A protein surface that mixes acidic side chains with exposed hydrophobic ones poses a chemical problem: a binder has to cover the nonpolar patches without stripping water from nearby charges and leaving them unpartnered. The site considered here, on an acylphosphatase from Campylobacterota, was such a surface, spread over strands, a helical stretch and loops. The binder was an antibody Fv. All structures and binding effects described here were predicted by computation, and none was measured.

Target sequence: MEWYRFIIFGKVQGVFYRKFVSQAMMKKHYKGYIQNLDDGTVEVVAEVFDDDFNTFMAILNEGSPSSLVEDIQYEIIDDAEFTTDGFEIRY

Starting Fv: VH: QVQLVQSGAEVKKPGASVKVSCKASGYTFTNTYLNWVRQAPGQGLEWMGDIHLKKGKTQYDKKFQGRVTMTRDTSISTAYMELSRLRSDDTAVYYCAREYRELSSRESKFVWGQGTTVTVSS VL: DIQMTQSPSFLSASVGDRVTITCRASQGIGRRLAWYQQKPEKAPKRLIYAASRLESGVPSRFSGSGSGTEFTLTISSLQPEDFATYYCQQYLFRGKTFGQGTKLEIK

A model of the two together, with the target as the first chain:
């Protein structure tokens, strides 16, 4: 597994994106956090196992009923300094 | 500017292994993925897998899982793809390719090696 | 696994024609779709990424559109150098699947 930072572009703020994505991630017991950024994008930082990668991406790409995901960029990062016991929304 | 130079053509017998190299001749051999793609004669492009050049993390297409190994040596800016238990239907041109992403995220460039022909015949 | 289906597989056209090639993904890929051109015995060349963004140095007669599952490459006025095989590729999901290709030939 690796820690990833994802940046989600599109109509992804003000459309319940974080709510729907975090709920789906919690059901899968994925670990990380999601937050809106000032530039209109959404950031997701998460621990992703290789076998789970495409499932994780499908959740990010589906988003919410009102969202429109136009692009997802990502990179492998060093381990996150703060540990979370699950998947949380950051404001 | 990044340029990818691959090792030369190879002729192999069924059951053998082949190891193809891909050397970057530009300054930026960094935090990015290098892809391996093959093309059988008269066929389309087939993604085999990738390797994160900094971290060494690999992902393989299911078709090649168990027969392919991708590695890199950062000290000489070179990546390798080894395919084992070769069959005649592994005859193909093998390409390395990598995305080069600008920090601005507005431009991407995609660089391909020249290709390496591997012929598997009895 | 994500399947990418191109249409048509083969296209015959004349210099000056407008041609359209389509690519359909088996599930939504956002805009993480690229188009490649490949000439005989050459490595592929990326023309378009992010569904609609032209690679540097690619002529403006090439354009891309679409999102989700349906994508289109358009060449507005064919030139002699445009006769080649074209591939789409999704790069959202691991597996980074190519379409089967569209061979564009001179009529």
């Amino acid at each position: 597994m690796e820690w990833y930072r994802f940046i989600i572009f599109g109509k992804v703020q003000g459309v319940f994106y974080r709510k729907f994505v975090s709920q789906a991630m919690m059901k899968k017991h994925y670990k990380g956090y999601i937050q809106n950024l000032d530039d209109g994008t959404v950031e997701v930082v998460a621990e992703v196992f290789d076998d789970d990668f495409n499932t994780f991406m499908a959740i990010l790409n589906e988003g919410s009923p009102s969202s429109l995901v136009e692009d997802i960029q990502y990179e492998i990062i060093d381990d996150a300094e703060f540990t979370t016991d699950g998947f949380e929304i950051r404001y | 500017q990044v340029q990818l130079v691959q090792s030369g053509a190879e002729v192999k017998k069924p059951g053998a292994s082949v190891k193809v190299s891909c050397k970057a001749s530009g300054y930026t051999f960094t935090n990015t993925y290098l892809n391996w793609v093959r093309q059988a004669p008269g066929q389309g492009l087939e993604w085999m897998g990738d390797i994160h050049l900094k971290k060494g993390k690999t992902q393989y297409d299911k078709k090649f899982q168990g027969r392919v190994t991708m590695t890199r040596d950062t000290s000489i800016s070179t990546a390798y793809m080894e395919l084992s238990r070769l069959r005649s239907d592994d005859t193909a041109v093998y390409y390395c390719a990598r995305e080069y992403r600008e920090l601005s995220s507005r431009e991407s460039k995609f660089v391909w090696g020249q290709g390496t022909t591997v012929t598997v015949s009895s | 696994d994500i399947q990418m289906t191109q249409s048509p597989s083969f296209l015959s056209a004349s210099v000056g024609d407008r041609v359209t090639i389509t690519c359909r993904a088996s599930q939504g890929i956002g805009r993480r779709l690229a188009w490649y051109q490949q000439k005989p015995e050459k490595a592929p060349k990326r023309l378009i990424y992010a569904a609609s963004r032209l690679e540097s140095g690619v002529p403006s007669r090439f354009s891309g559109s679409g999102s989700g599952t349906e994508f289109t490459l358009t060449i507005s006025s064919l030139q002699p150098e445009d006769f080649a095989t074209y591939y789409c590729q999704q790069y959202l999901f691991r597996g980074k699947t190519f379409g089967q290709g569209t061979k564009l030939e001179i009529k």

Binder residues carry the prefix H: or L: for the heavy or light chain, and target residues have no prefix. Numbering is sequential along each chain and follows no antibody scheme. Each variant was made from, and compared with, the parent sequence, meaning the best design up to that point.

In the starting model, H:Y33 lay against Y74, while CDR-H2 covered I76 and formed salt bridges to D50 and D78. CDR-L1 met the strand from E70 to I72, and CDR-L3 rested along the helical residues from F53 to N61.

## Variant 1: H:H52F

H:H52F came out about level with the parent sequence in the prediction and was not kept. The histidine, in CDR-H2, had rested against I76. Phenylalanine offered a less polar ring to that hydrophobic side chain, but the model could not place it reliably.

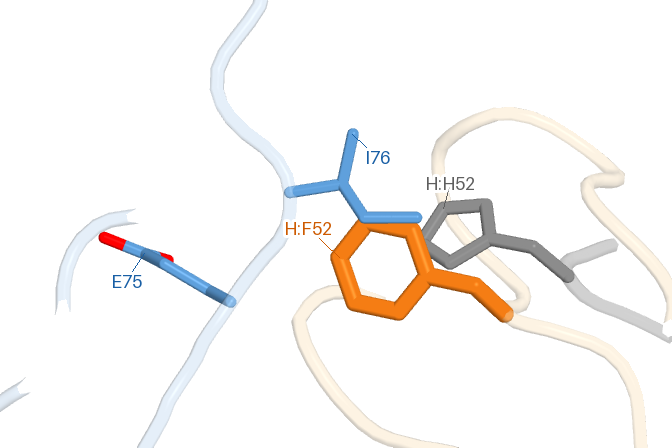
H:H52F near E75 and I76, with the old side chain in gray, the new one in orange and target residues in blue. Here and below, any dashes link polar atoms that lie close in one sampled model; the text follows the consensus of the predictions, so the two can differ.

## Variant 2: H:S104R

The calculation strongly favored H:S104R, and this variant became the parent sequence. The serine, in CDR-H3, had made no consistent contact with the target. Arginine lay across I7 and L37, formed a salt bridge with D39 and hydrogen-bonded to Q73 through its backbone. Its chemistry suited this mixed patch, with methylene groups for the nonpolar residues and a charged tip for the carboxylate.

Other parts of the loop engaged too: H:R101 paired with D71, H:R106 paired with E70, and the backbone of H:E102 bonded to Q73. The gain therefore probably reflected a better-seated loop as well as the new side chain.

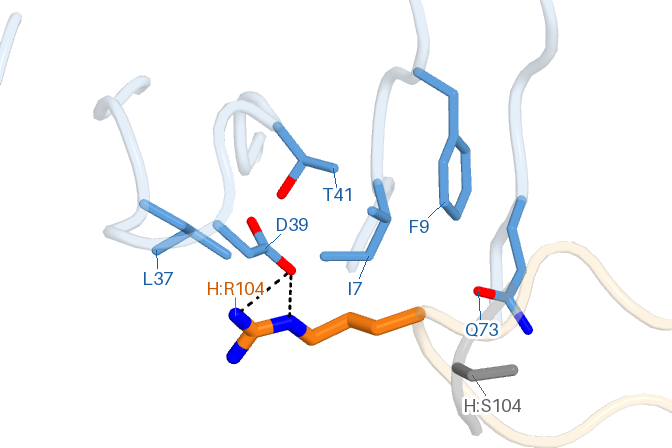
H:S104R with I7, F9, L37, D39, T41 and Q73, the old binder laid onto the new pose.

## Variant 3: L:F93Q

L:F93Q came out far behind in the prediction and was dropped. The CDR-L3 phenylalanine had leaned on N54 and A58 of the target helix, whereas glutamine had no well-defined placement. A flexible polar amide was probably a poor substitute for a ring covering the small, nonpolar A58.

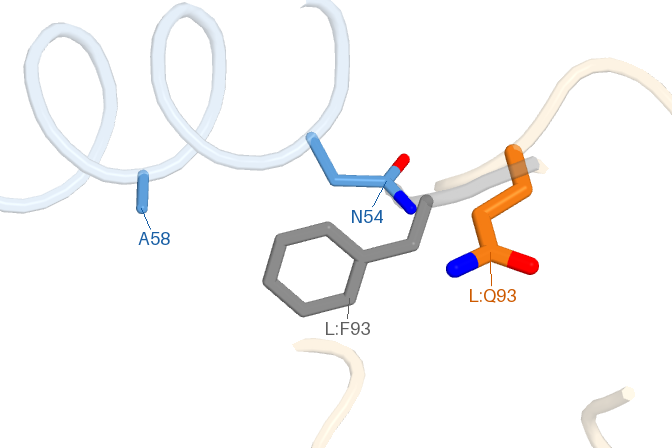
L:F93Q beside N54 and A58.

## Variant 4: L:R94N

L:R94N was heavily disfavored by the calculation, so arginine stayed. In the parent sequence, this CDR-L3 residue hydrogen-bonded to Y4, paired with D50, lay against F53 and bonded to N54 through its backbone. Asparagine could not be positioned with confidence. Being short and neutral, it presumably lacked both the reach and the charge to tie those residues together.

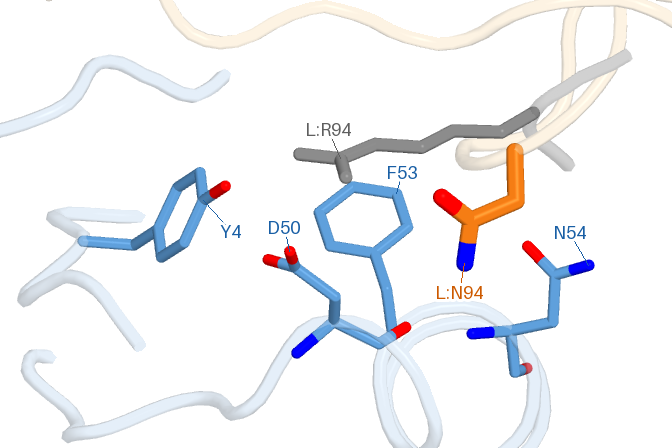
L:R94N with Y4, D50, F53 and N54, the variant laid onto the parent's pose.

## Variant 5: L:F93Y

The prediction put L:F93Y far behind, and the parent sequence stood. Phenylalanine's contacts with N54 and A58 gave way to an uncertain tyrosine position. Since the two residues differ only by a hydroxyl, an aromatic ring alone was apparently insufficient. The hydroxyl may have lacked room or a partner, although the contacts did not establish either.

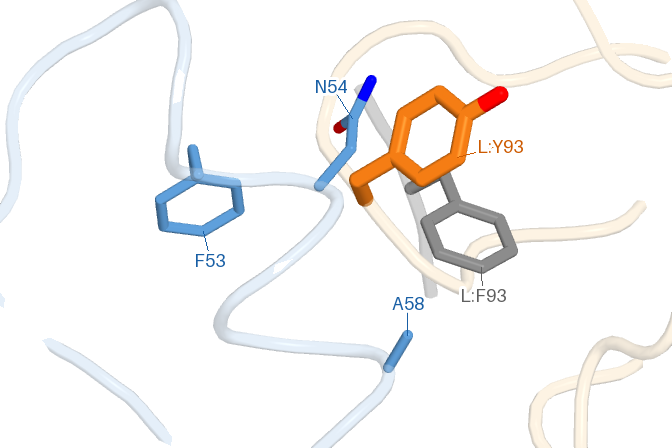
L:F93Y beside F53, N54 and A58.

## Variant 6: L:F93V

L:F93V was disfavored by the calculation and set aside. Valine still touched N54 but no longer reached A58. Although L:R32 gained contact with M57, the neighboring L:R94 lost its hydrogen bonds to Y4 and N54. The setback was milder than with glutamine or tyrosine, suggesting that a small, wholly nonpolar side chain could do part of phenylalanine's job.

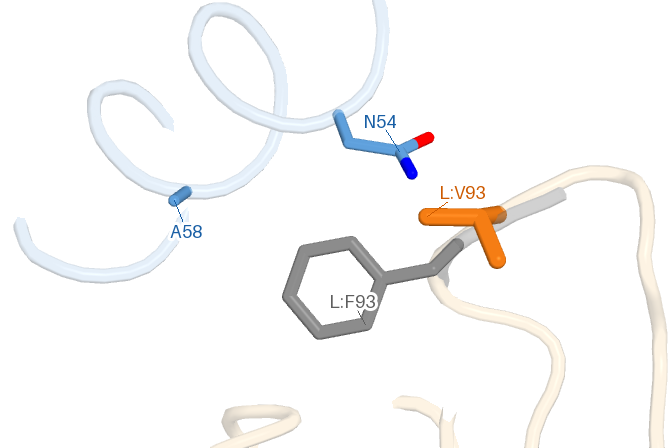
L:F93V beside N54 and A58.

## Variant 7: H:H52F

Made this time in the parent sequence carrying H:S104R, H:H52F came out far ahead in the prediction and was carried forward. Histidine had touched only I76, while phenylalanine lay against both E75 and I76. Elsewhere, H:Y33 regained contact with Y74, H:K57 met I76 and H:R101 met F9, though H:N31 lost a hydrogen bond to the I76 backbone.

The same mutation had made little difference in the starting design. One plausible reading is that an engaged CDR-H3 held the heavy chain where the ring could fit against the strand. A neutral result in one background thus did not settle a mutation's value in another.

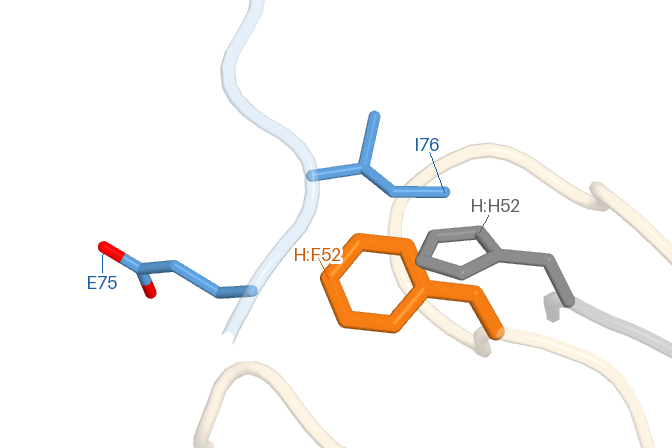
H:H52F beside E75 and I76.

## Variant 8: H:K55N

The calculation strongly disfavored H:K55N, and lysine was retained. This CDR-H2 lysine had rested on I76 and formed a salt bridge with D78, but asparagine only grazed them. The losses extended to CDR-H3, where H:R101 left F9, H:E102 lost its backbone bond to Q73 and H:R104 lost a salt bridge to D38. The long, charged side chain may have helped to steady the wider heavy-chain interface.

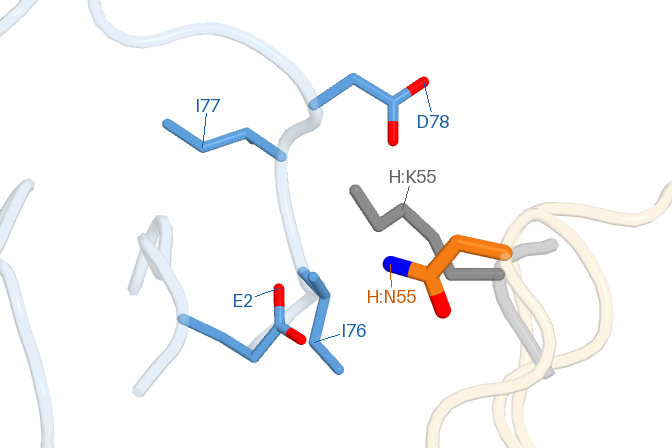
H:K55N with E2, I76, I77 and D78.

## Variant 9: H:F52D

H:F52D fell behind the parent sequence in the prediction and was not adopted. Aspartate preserved the contact with I76 but lost the one with E75. The likely costs were a smaller nonpolar surface and a negative charge placed near a target glutamate.

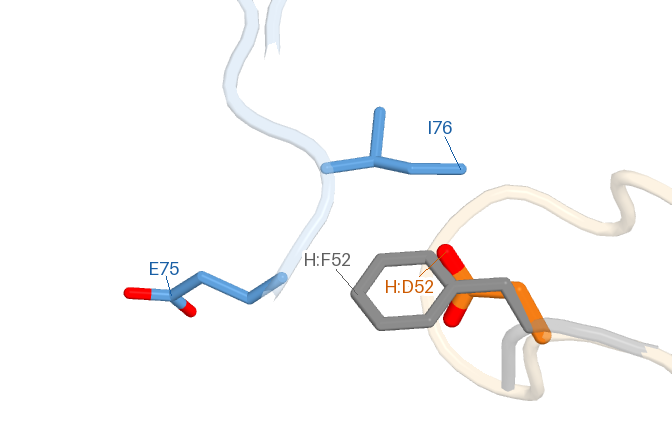
H:F52D beside E75 and I76.

## Variant 10: H:N31F

With H:N31F, the design came out far behind in the prediction, so asparagine remained. The CDR-H1 amide had sat against E75 and hydrogen-bonded to it, whereas the modelled phenylalanine found no settled position. Its side chain could not donate a hydrogen bond, and a purely nonpolar ring was probably a poor neighbor for the carboxylate.

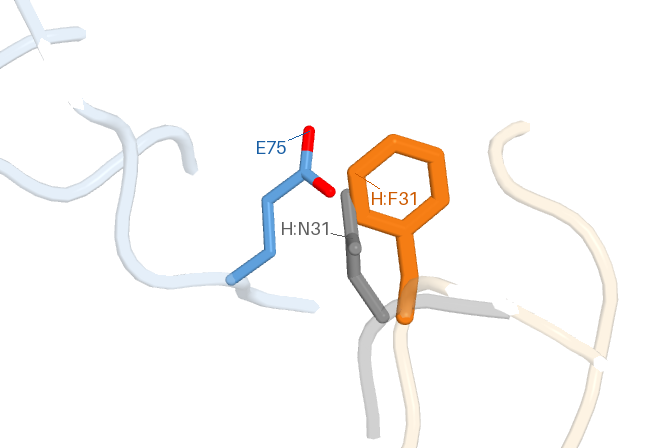
H:N31F beside E75.

## Variant 11: H:K55S

H:K55S was strongly disfavored by the calculation and discarded. Where lysine had spanned I76 and D78, serine could not be located reliably. Together with the asparagine result, this suggested that polarity alone was not enough here. Both mutations removed length and charge at once, so the two contributions could not be separated.

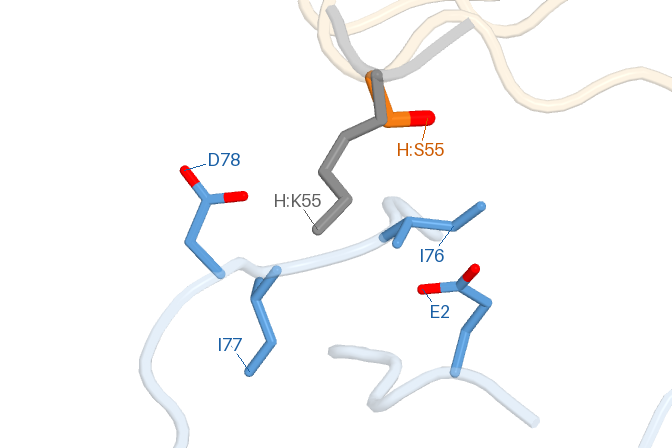
H:K55S with E2, I76, I77 and D78, the variant laid onto the parent's pose.

## Variant 12: H:R104K

H:R104K landed far behind in the prediction, leaving the parent sequence unchanged. Lysine still touched I7 but gave up L37, the salt bridges to D38 and D39, and the backbone bond to Q73. Its charge instead sat near the target's positive R5. H:R101 and H:R106 also came away from F9, and H:E102 lost its bond to Q73. Positive charge alone did not suffice, and arginine's longer reach and broad guanidinium group probably mattered for engaging the acidic loop.

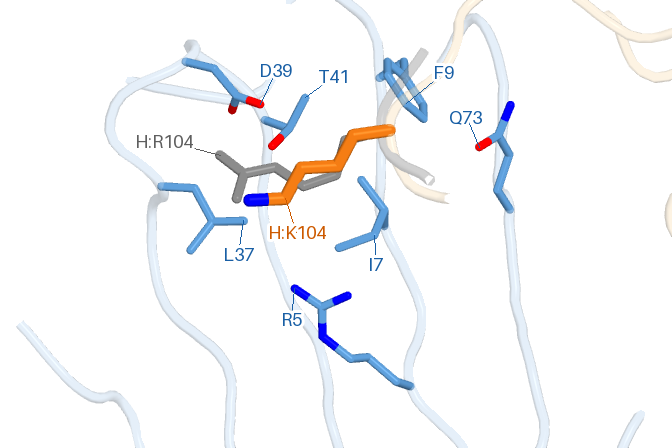
H:R104K with R5, I7, F9, L37, D39, T41 and Q73.

## Variant 13: L:L92F

The calculation disfavored L:L92F, and leucine was kept. Phenylalanine retained this CDR-L3 position's contacts with M57 and N61 and added A58, but L:F93 lost A58 in turn. The adjacent rings appeared to compete for the same patch of helix, so the larger residue gained surface at its neighbor's expense.

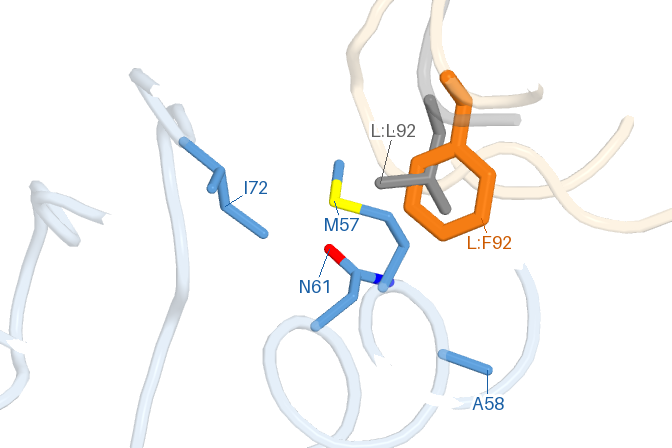
L:L92F with M57, A58, N61 and I72.

## Variant 14: L:R32Q

L:R32Q came out ahead in the prediction and joined the parent sequence. The CDR-L1 arginine had formed a salt bridge with D71, touched I72 and hydrogen-bonded to the I72 backbone. Glutamine kept both interactions with I72 and lay against D71 without the charge pairing. Meanwhile, L:Y91 gained a hydrogen bond to D71 and H:L103 came into contact with I7.

Because H:R101 also paired with D71, the light-chain charge may have been redundant. A smaller neutral amide could preserve the backbone bond while leaving room for the tyrosine.

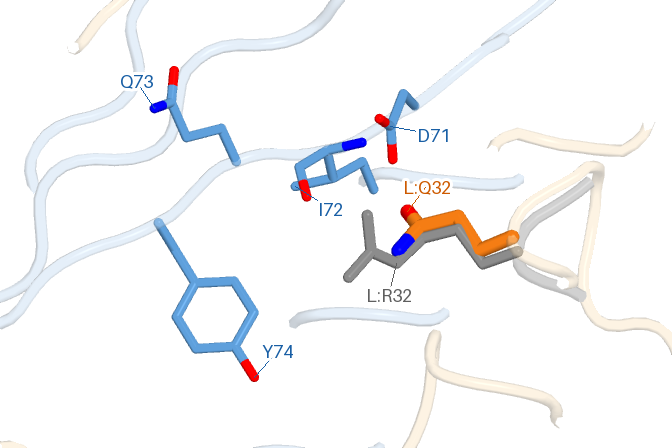
L:R32Q with D71, I72, Q73 and Y74.

## Variant 15: H:N31Y

H:N31Y was neither favored nor disfavored to any clear degree by the calculation, and it was not carried forward. Asparagine's hydrogen bond to E75 was replaced by only a glancing contact. The contacts did not explain why tyrosine was tolerated when phenylalanine was not, though its hydroxyl may have suited the polar surroundings better.

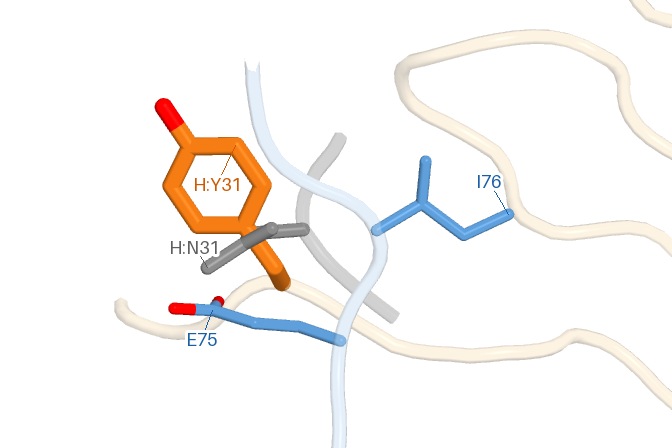
H:N31Y beside E75 and I76.

## The resulting design and the target's preferences

The best design overall was H:H52F+H:S104R+L:R32Q. It came out far ahead of the start in the prediction, and its interface was modelled with confidence.

Final Fv: VH: QVQLVQSGAEVKKPGASVKVSCKASGYTFTNTYLNWVRQAPGQGLEWMGDIFLKKGKTQYDKKFQGRVTMTRDTSISTAYMELSRLRSDDTAVYYCAREYRELRSRESKFVWGQGTTVTVSS VL: DIQMTQSPSFLSASVGDRVTITCRASQGIGRQLAWYQQKPEKAPKRLIYAASRLESGVPSRFSGSGSGTEFTLTISSLQPEDFATYYCQQYLFRGKTFGQGTKLEIK

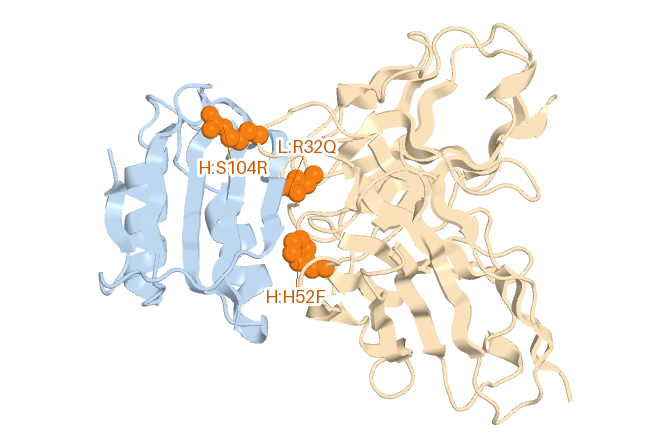
The whole final complex, with the target in pale blue, the binder in pale orange and the side chains of H:H52F+H:S104R+L:R32Q as orange spheres.

Against this target, the predictions favored long, positive side chains that could lie across nonpolar surface and reach a polar partner. H:R104 did so over I7 and L37 toward D38 and D39, H:K55 over I76 toward D78, and L:R94 over F53 toward Y4. H:K57, H:R101 and H:R106 formed further salt bridges in the model but were never varied. At L:32, beside an acid that already had a partner, neutral glutamine was preferred to arginine.

For nonpolar contact, the predictions favored phenylalanine at H:52 against E75 and I76, once H:R104 was present, and leucine at L:92 beside phenylalanine at L:93 on the helix. H:31, next to E75, accepted either asparagine or tyrosine.

The predictions argued against short neutral residues at H:55 or L:94, serine or lysine at H:104, aspartate at H:52, and phenylalanine at H:31 or L:92. At L:93, every smaller or more polar replacement tried was disfavored, including the seemingly conservative tyrosine.